The glucose-specific EIIA component of the PTS system from Oceanobacillus iheyensis posed a problem of mixed chemistry. The site on this target combined oily methionine, phenylalanine and valine side chains with charged aspartates, and a binder had to cover the first kind without stranding the second away from water or a hydrogen-bonding partner.

The target sequence: MFKNLFKIKEREPKEITVVAPITGEIIPLEEVPDPVFAQKMMGEGVAVKPANGEVISPVDGEVKLVFQTKHAIIVEAENNAEILIHIGLDTVNLEGEGFTAHVKDGDIVKVGDKLMSFDIATIEEKATSSITPIIISNTDNVREVKNIKVTEVTAGENQILQVIN

The starting binder, a 124-residue nanobody: ELQLVESGGGLVQAGGSLTVSCAASGRTISNTIMGWSRQAPGKERELVAGISRGGRTVYADSVKGRFTISRDNAKNTLYLQMNSLKPEDTAMYYCAALGDFSDDSYWDPGSDYWGQGTQVTVSG

A model of the two together, with the target as the first chain:
Amino acid sequence: MFKNLFKIKEREPKEITVVAPITGEIIPLEEVPDPVFAQKMMGEGVAVKPANGEVISPVDGEVKLVFQTKHAIIVEAENNAEILIHIGLDTVNLEGEGFTAHVKDGDIVKVGDKLMSFDIATIEEKATSSITPIIISNTDNVREVKNIKVTEVTAGENQILQVIN
Amino acid sequence: ELQLVESGGGLVQAGGSLTVSCAASGRTISNTIMGWSRQAPGKERELVAGISRGGRTVYADSVKGRFTISRDNAKNTLYLQMNSLKPEDTAMYYCAALGDFSDDSYWDPGSDYWGQGTQVTVSG
Repeated sequence: MFKNLFKIKEREPKEITVVAPITGEIIPLEEVPDPVFAQKMMGEGVAVKPANGEVISPVDGEVKLVFQTKHAIIVEAENNAEILIHIGLDTVNLEGEGFTAHVKDGDIVKVGDKLMSFDIATIEEKATSSITPIIISNTDNVREVKNIKVTEVTAGENQILQVIN
Repeated sequence: ELQLVESGGGLVQAGGSLTVSCAASGRTISNTIMGWSRQAPGKERELVAGISRGGRTVYADSVKGRFTISRDNAKNTLYLQMNSLKPEDTAMYYCAALGDFSDDSYWDPGSDYWGQGTQVTVSG
């Protein structure tokens, strides 16, 4: 008990690297046609214009939340960074159509593990865009988020963000 | 269920100041991403200020340095202090809850909750 009252105020920083969870083209977050994402209200990050509908884990960690409509997922990394993968824009309104979850809340994952599948054609037909923000949703609670300069990515291969916490 | 009610709008001369408020009920907003949007006649709605779960603030370039967003968790109320007002600031101002990751009732930008709005008119 008393040891916890005097917990160390400064722990050593821990860095994790976020790899691309989706194959496609990098879109700078400020160019996403959704002002809540573009103005970084959801956090720092990037977006991907997907080339296919396969989503893999960008980090080693734990699935924190599979959204009920399956259009988004949050994975918590080992340094407690929360990675939100928000598939498409306005896709909550599809009410699950075109999405398949391959994991559930609490599952332990490693980089490359399959998380979600989605039907690009359905999203591009019925939603605003397939552009997929990849956000550090707890940006305010980590020490630093850095964007890695890259223009085209392959899921599981390219590094896209570094998060120091 | 979350309900948002804006107030404090009105007529003000250019160069003047005004504070608009957003009273939230049904749910606390302390862990909610909140924002102020505005819509002028014939224009698209634009997000002018936001405040994150942890209290980080962001502003549109058009209002930066003049507007201040704040949140009073004890009163469950969001504020927008507007200084050095210009005729271009004339718009209907809307309070919005833009995301909430703290419970099973999560919603994201595509399912935003908006109030009814409060009119701000800047003359001169």

All structures and binding changes here came from computation, not from experiment. Numbering runs sequentially along each chain rather than by an antibody scheme. A script chose the substitutions and applied them to the incumbent, the best design so far.

## Mutant 1: positions 56 and 109

The first mutant changed arginine 56 to asparagine in the binder's CDR2 loop and proline 109 to lysine in CDR3. Arg56 had formed a salt bridge with target Asp140 and a hydrogen bond to the Lys40 backbone, while Pro109 rested against target Val36, Phe37 and Met42.

The pair was predicted to diminish binding sharply, and no reliable pose emerged. Losing a charge pair and placing a charge on an oily patch were both plausible causes.

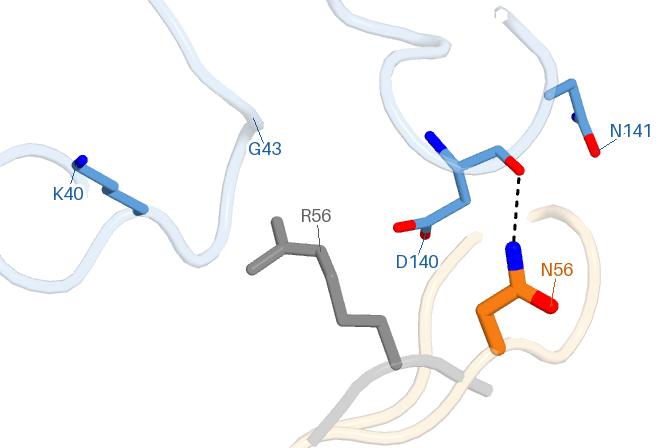
Arginine 56 to asparagine near target Lys40 and Asp140, with the old side chain gray, the new one orange and target residues blue. In every panel, a dashed line is a polar contact in that particular model; the text counts only contacts that most of the models share.

## Mutant 2: positions 33, 51 and 106

Next came isoleucine 33 to valine in CDR1, isoleucine 51 to phenylalanine in CDR2 and tyrosine 106 to methionine in CDR3. Ile33 had touched target Met41 and Met42, Ile51 grazed Met41, and Tyr106 leaned on Phe67.

This mutant underperformed badly in silico. Its placement on the target was too uncertain to single out a cause.

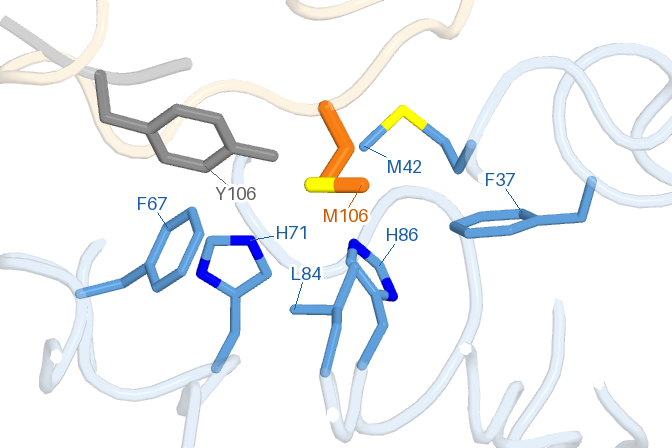
Tyrosine 106 to methionine near target Phe37, Met42 and Phe67, with the old binder laid onto the new pose.

## Mutant 3: positions 107, 108 and 109

Three CDR3 neighbors changed: tryptophan 107 to leucine, aspartate 108 to serine and proline 109 to tyrosine. Trp107 had no lasting contact, Asp108 hydrogen-bonded to target His71 and touched Val92, and Pro109 sat on its oily patch.

The combination was computed to be favorable and became the incumbent. Ser108 kept both partners and added target Phe67. Tyr109 lay against target Val36 and Phe37 while hydrogen-bonding to Asp34, and binder Tyr106 reached target Leu65. Tyrosine's ring and hydroxyl may have suited this mixed surface, and shedding a negative charge may also have helped.

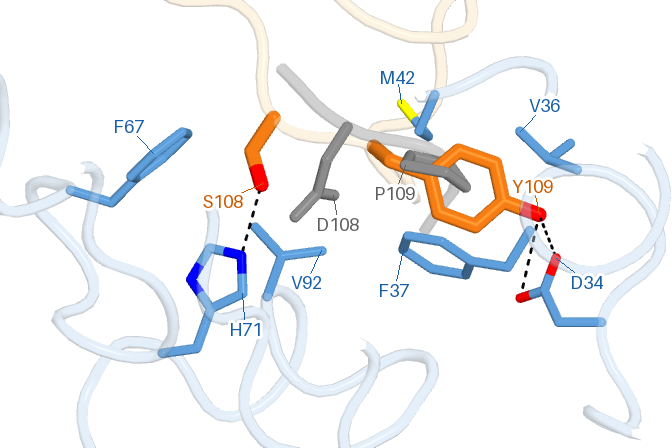
Proline 109 to tyrosine and aspartate 108 to serine, with target Asp34, Val36, Phe37, Phe67 and His71.

## Mutant 4: positions 54 and 109

Glycine 54 to arginine in CDR2 was paired with tyrosine 109 to valine. The Gly54 backbone had hydrogen-bonded to target Asp140, and Tyr109 spanned target Asp34, Val36 and Phe37.

Predicted binding diminished steeply, with no convincing pose. Arginine may not have fitted where glycine did, and valine lacked tyrosine's reach and hydroxyl.

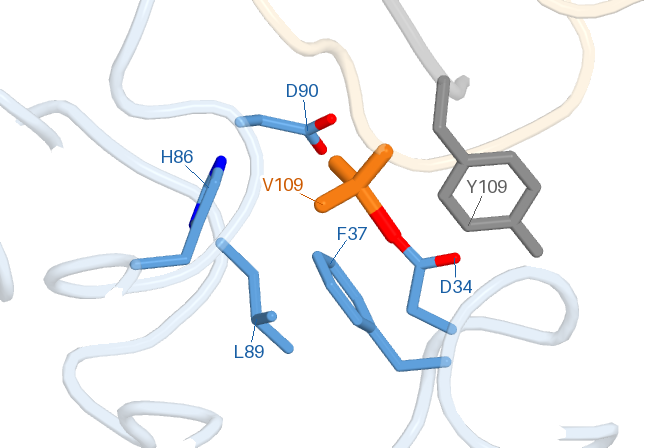
Tyrosine 109 to valine near target Asp34, Phe37 and His86, with the old binder superimposed on the new pose.

## Mutant 5: positions 101 and 110

This mutant took phenylalanine 101 to isoleucine and glycine 110 to asparagine, both in CDR3. Phe101 had nestled among target Met42, Phe67, Ile74, Leu84 and Ser137, whereas Gly110 only brushed Val92 and Asn93.

The result was computed to be highly unfavorable, and the binder could not be placed with confidence. Isoleucine, which branches close to the backbone, perhaps fitted the ring's pocket poorly.

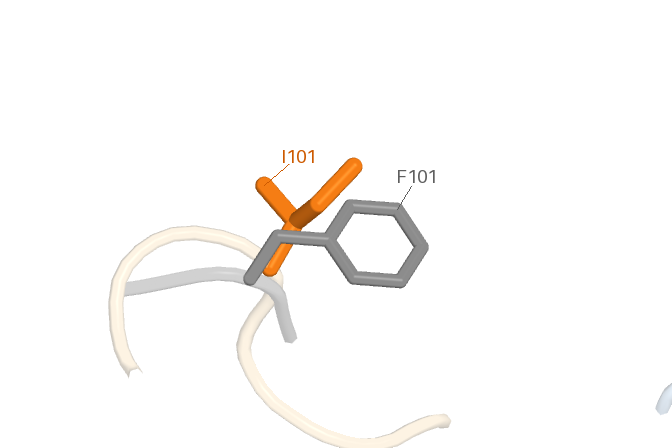
Phenylalanine 101 to isoleucine, with the old binder laid onto the new pose and no target residue near enough to draw.

## Mutant 6: positions 101, 102 and 110

Here phenylalanine 101 to leucine joined serine 102 to glutamate and glycine 110 to asparagine. Phe101 had filled its hydrophobic pocket, Ser102 had no regular partner, and Gly110 made only glancing contact.

In silico, the mutant underperformed by a wide margin. An extra negative charge may have been unwelcome at an acidic site, but there was no trustworthy pose to check.

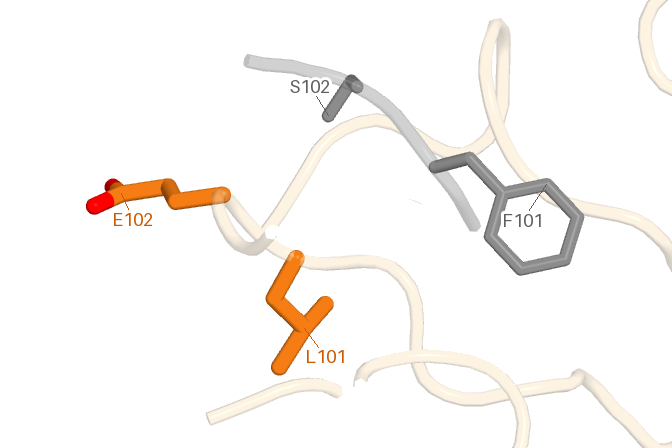
Phenylalanine 101 to leucine and serine 102 to glutamate, with the old binder overlaid on the new pose and no target residue within drawing range.

## Mutant 7: positions 56, 58 and 110

Three aromatics arrived together: arginine 56 to tryptophan, valine 58 to phenylalanine and glycine 110 to phenylalanine. Arg56 had held target Lys40 and Asp140, Val58 in CDR2 touched Met41, and Gly110 skimmed Val92 and Asn93.

These substitutions were predicted to diminish binding greatly and left the pose unresolved. As in mutant 1, the salt-bridging arginine was gone, though added bulk could equally have been responsible.

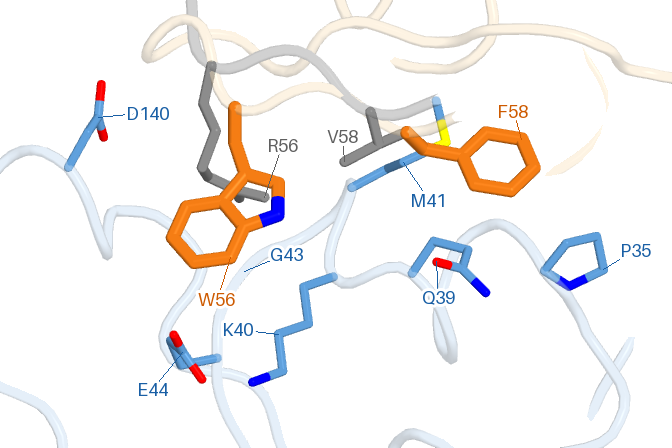
Arginine 56 to tryptophan and valine 58 to phenylalanine, with target Lys40, Met41 and Asp140.

## Mutant 8: positions 101 and 105

Phenylalanine 101 to leucine returned, now with serine 105 to tryptophan in CDR3. Unlike the pocket-filling Phe101, Ser105 had no consistent contact.

The mutant probably underperformed in silico and was set aside. Leu101 retained only target Phe67 and Ile74, and Trp105 found no partner. Binder Ser108 gained a hydrogen bond to target His86, but CDR2 lost polar links to target Lys40, Glu82 and Asp140, which may have outweighed it.

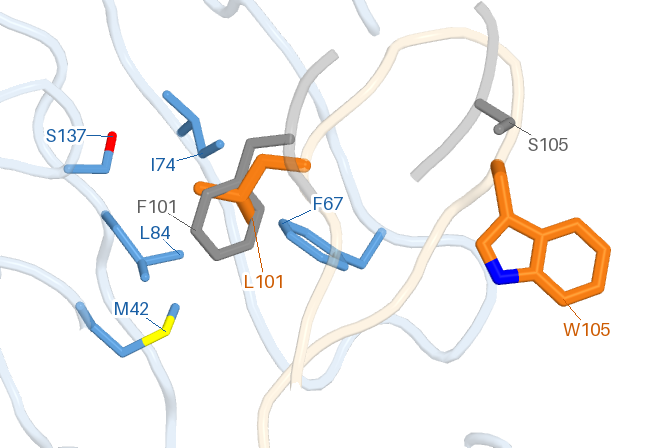
Phenylalanine 101 to leucine and serine 105 to tryptophan, with target Met42, Phe67 and Ile74.

## Mutant 9: positions 33, 101 and 110

This mutant combined isoleucine 33 to valine, phenylalanine 101 to leucine and glycine 110 to asparagine. Ile33 had lain on target Met41 and Met42, Phe101 occupied the pocket, and Gly110 hardly met the target.

The trio was predicted to boost binding slightly and became the incumbent. In a shifted pose, Val33 kept both methionines, Leu101 touched target Met42, Phe67 and Ile74, and both Asn110 and Ser108 hydrogen-bonded to target Asp90. Those bonds may have offset losses that included the salt bridge from binder Arg53 to target Glu82. Each substitution had already appeared in a losing mutant, so its company evidently mattered.

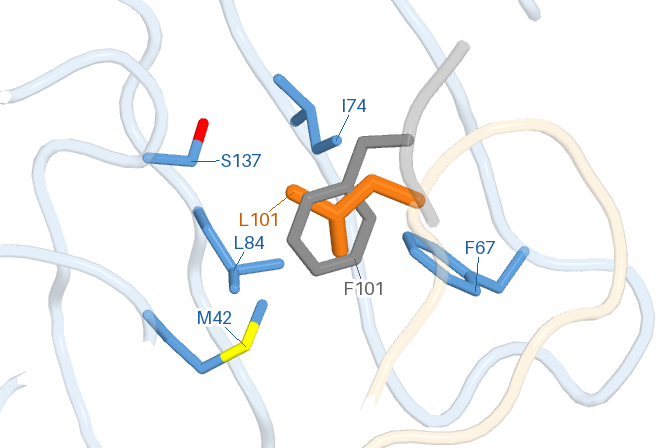
Phenylalanine 101 to leucine among target Met42, Phe67, Ile74, Leu84 and Ser137.

## Mutant 10: positions 105 and 112

Serine 105 to tryptophan came with aspartate 112 to glycine, also in CDR3. Ser105 had been grazing target Phe67 and His71, and Asp112 had no stable contact.

This mutant outperformed the incumbent in silico and replaced it. Neither new residue held onto the target, but the Tyr109 backbone gained a hydrogen bond to target Asp34, and binder Ser111 gained one to target Asp90. The benefit was presumably indirect, through loop shape or reduced negative charge.

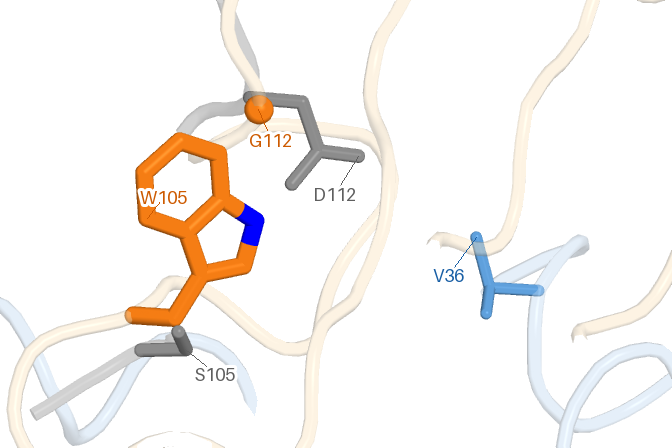
Serine 105 to tryptophan and aspartate 112 to glycine, with target Val36.

## Mutant 11: positions 102, 107 and 109

The substitutions were serine 102 to aspartate, leucine 107 to phenylalanine and tyrosine 109 to valine. Ser102 had brushed target Leu65, Leu107 had settled on Phe67 and His86, and Tyr109 covered Pro35 and Val36 while bonding to Asp34.

The set was computed to be strongly unfavorable. Asp102 grazed target Lys64, Phe107 met Met42 and His86, and Val109 touched Asp34, Phe37 and His86. Binder Ser108 and Ser111 lost their hydrogen bonds to target Asp90, suggesting that the loop had been pulled out of position.

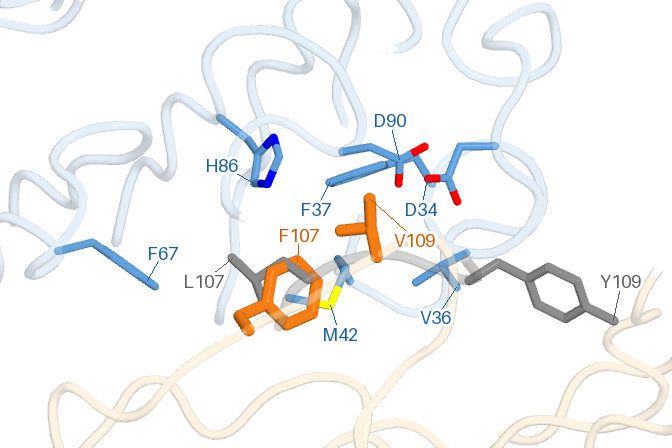
Leucine 107 to phenylalanine and tyrosine 109 to valine, with target Asp34, Phe37, Met42 and His86.

## Mutant 12: positions 102, 107 and 110

Serine 102 to aspartate and leucine 107 to phenylalanine were repeated, this time with asparagine 110 to glycine. Ser102 had lain near target Leu65, Leu107 against Phe67 and His86, and Asn110 bonded to Asp90.

Predicted binding was essentially unchanged, and the incumbent stayed. Asp102 had no partner, while Phe107 added target Met42, perhaps compensating for the bond that Gly110 could not make. The contrast with mutant 11 pointed to the replacement of Tyr109 as the likely problem there.

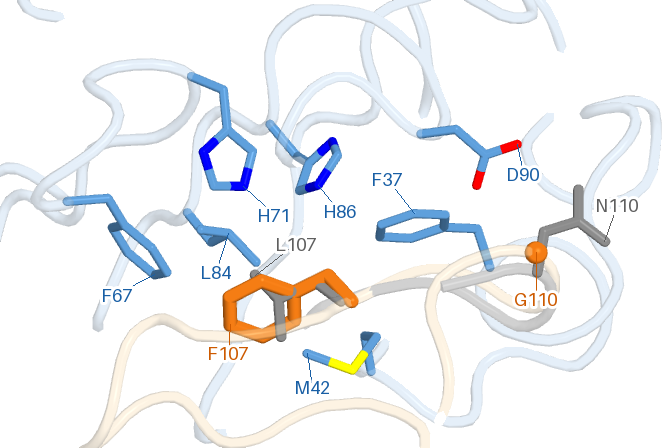
Leucine 107 to phenylalanine and asparagine 110 to glycine, with target Met42, Phe67, His86 and Asp90.

## Mutant 13: positions 107, 108 and 109

Leucine 107 to phenylalanine accompanied serine 108 to aspartate and tyrosine 109 to valine. Leu107 had contacted target Phe67 and His86, Ser108 bonded to Asp90, and Tyr109 engaged Asp34 through Val36.

Binding was predicted to diminish. Phe107 reached target Phe37, Met42 and His86, but Val109 kept only Pro35. Asp108, which had paired with target His71 in the starting design, now sat close to Asp34 and Asp90 and probably repelled them. Binder Asn110 also lost its hold on Asp90.

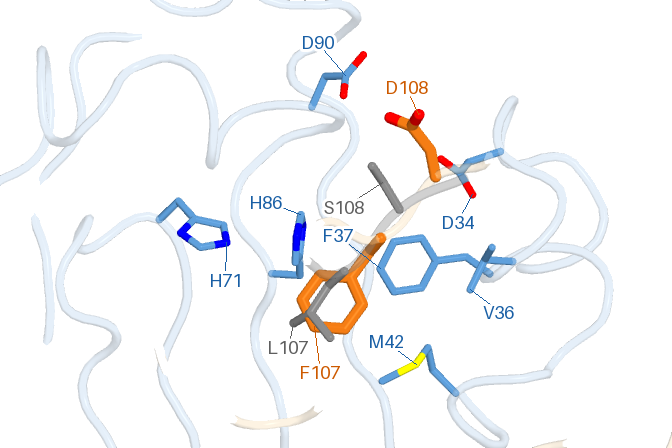
Leucine 107 to phenylalanine and serine 108 to aspartate, with target Asp34, Phe37, His86 and Asp90.

## Mutant 14: positions 107, 108 and 109 again

This version took leucine 107 to aspartate, serine 108 to aspartate and tyrosine 109 to valine. The old residues had engaged target Phe67 and His86, Asp90, and Asp34 through Val36, respectively.

The mutant underperformed severely in silico. Asp107 hydrogen-bonded to target His86, but both new aspartates lay near target Asp90, and Val109 had no lasting contact. Only position 107 differed from mutant 13, so the further drop plausibly came from trading a hydrophobic side chain for another repelling charge.

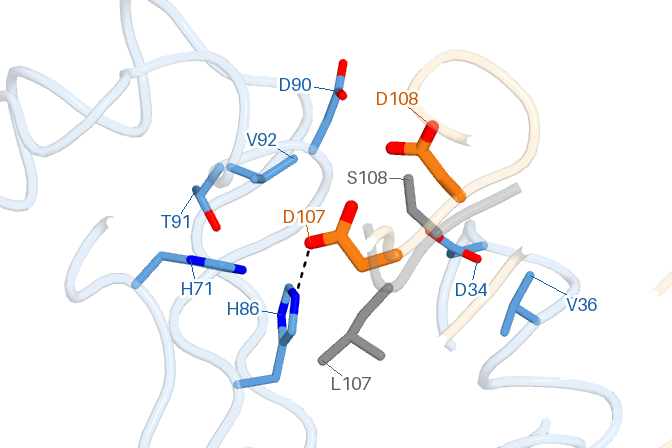
Leucine 107 to aspartate and serine 108 to aspartate, with target Asp34, His86 and Asp90.

## What the predictions favored

The best design was mutant 10, which carried forward the substitutions of mutants 3 and 9. It far outperformed the starting nanobody in silico, with a moderately confident predicted interface.

Its sequence: ELQLVESGGGLVQAGGSLTVSCAASGRTISNTVMGWSRQAPGKERELVAGISRGGRTVYADSVKGRFTISRDNAKNTLYLQMNSLKPEDTAMYYCAALGDLSDDWYLSYNSGYWGQGTQVTVSG

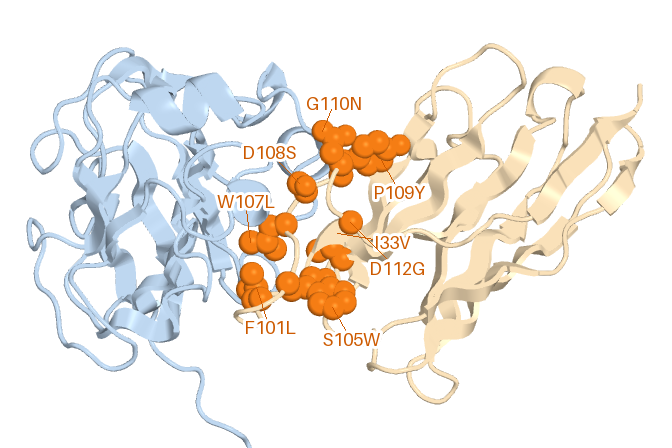
The whole final complex, with the target pale blue, the binder pale orange and side chains that differ from the start as orange spheres.

The predictions favored hydrophobic binder side chains over the target's oily surface: Val33 and Val58 on Met41, Leu98 on Val36, Leu101 on Met42 and Ile74, and leucine or phenylalanine at 107 on Phe67 and His86. Tyrosine suited position 109, over target Pro35 and Val36. Every mutant with valine there fared worse, although that substitution was never tested alone.

The target's aspartates were best met by hydrogen-bond donors. Binder Ser52, the Gly54 backbone and the positively charged Arg56 surrounded Asp140, while the small, neutral Ser108, Asn110 and Ser111 served Asp90. Since substitutions came in groups, the cautions remain inferences: avoid crowding CDR2, removing Arg56, shrinking Tyr109, or placing acidic side chains at 107 and 108, where they would face the target's own negative charges.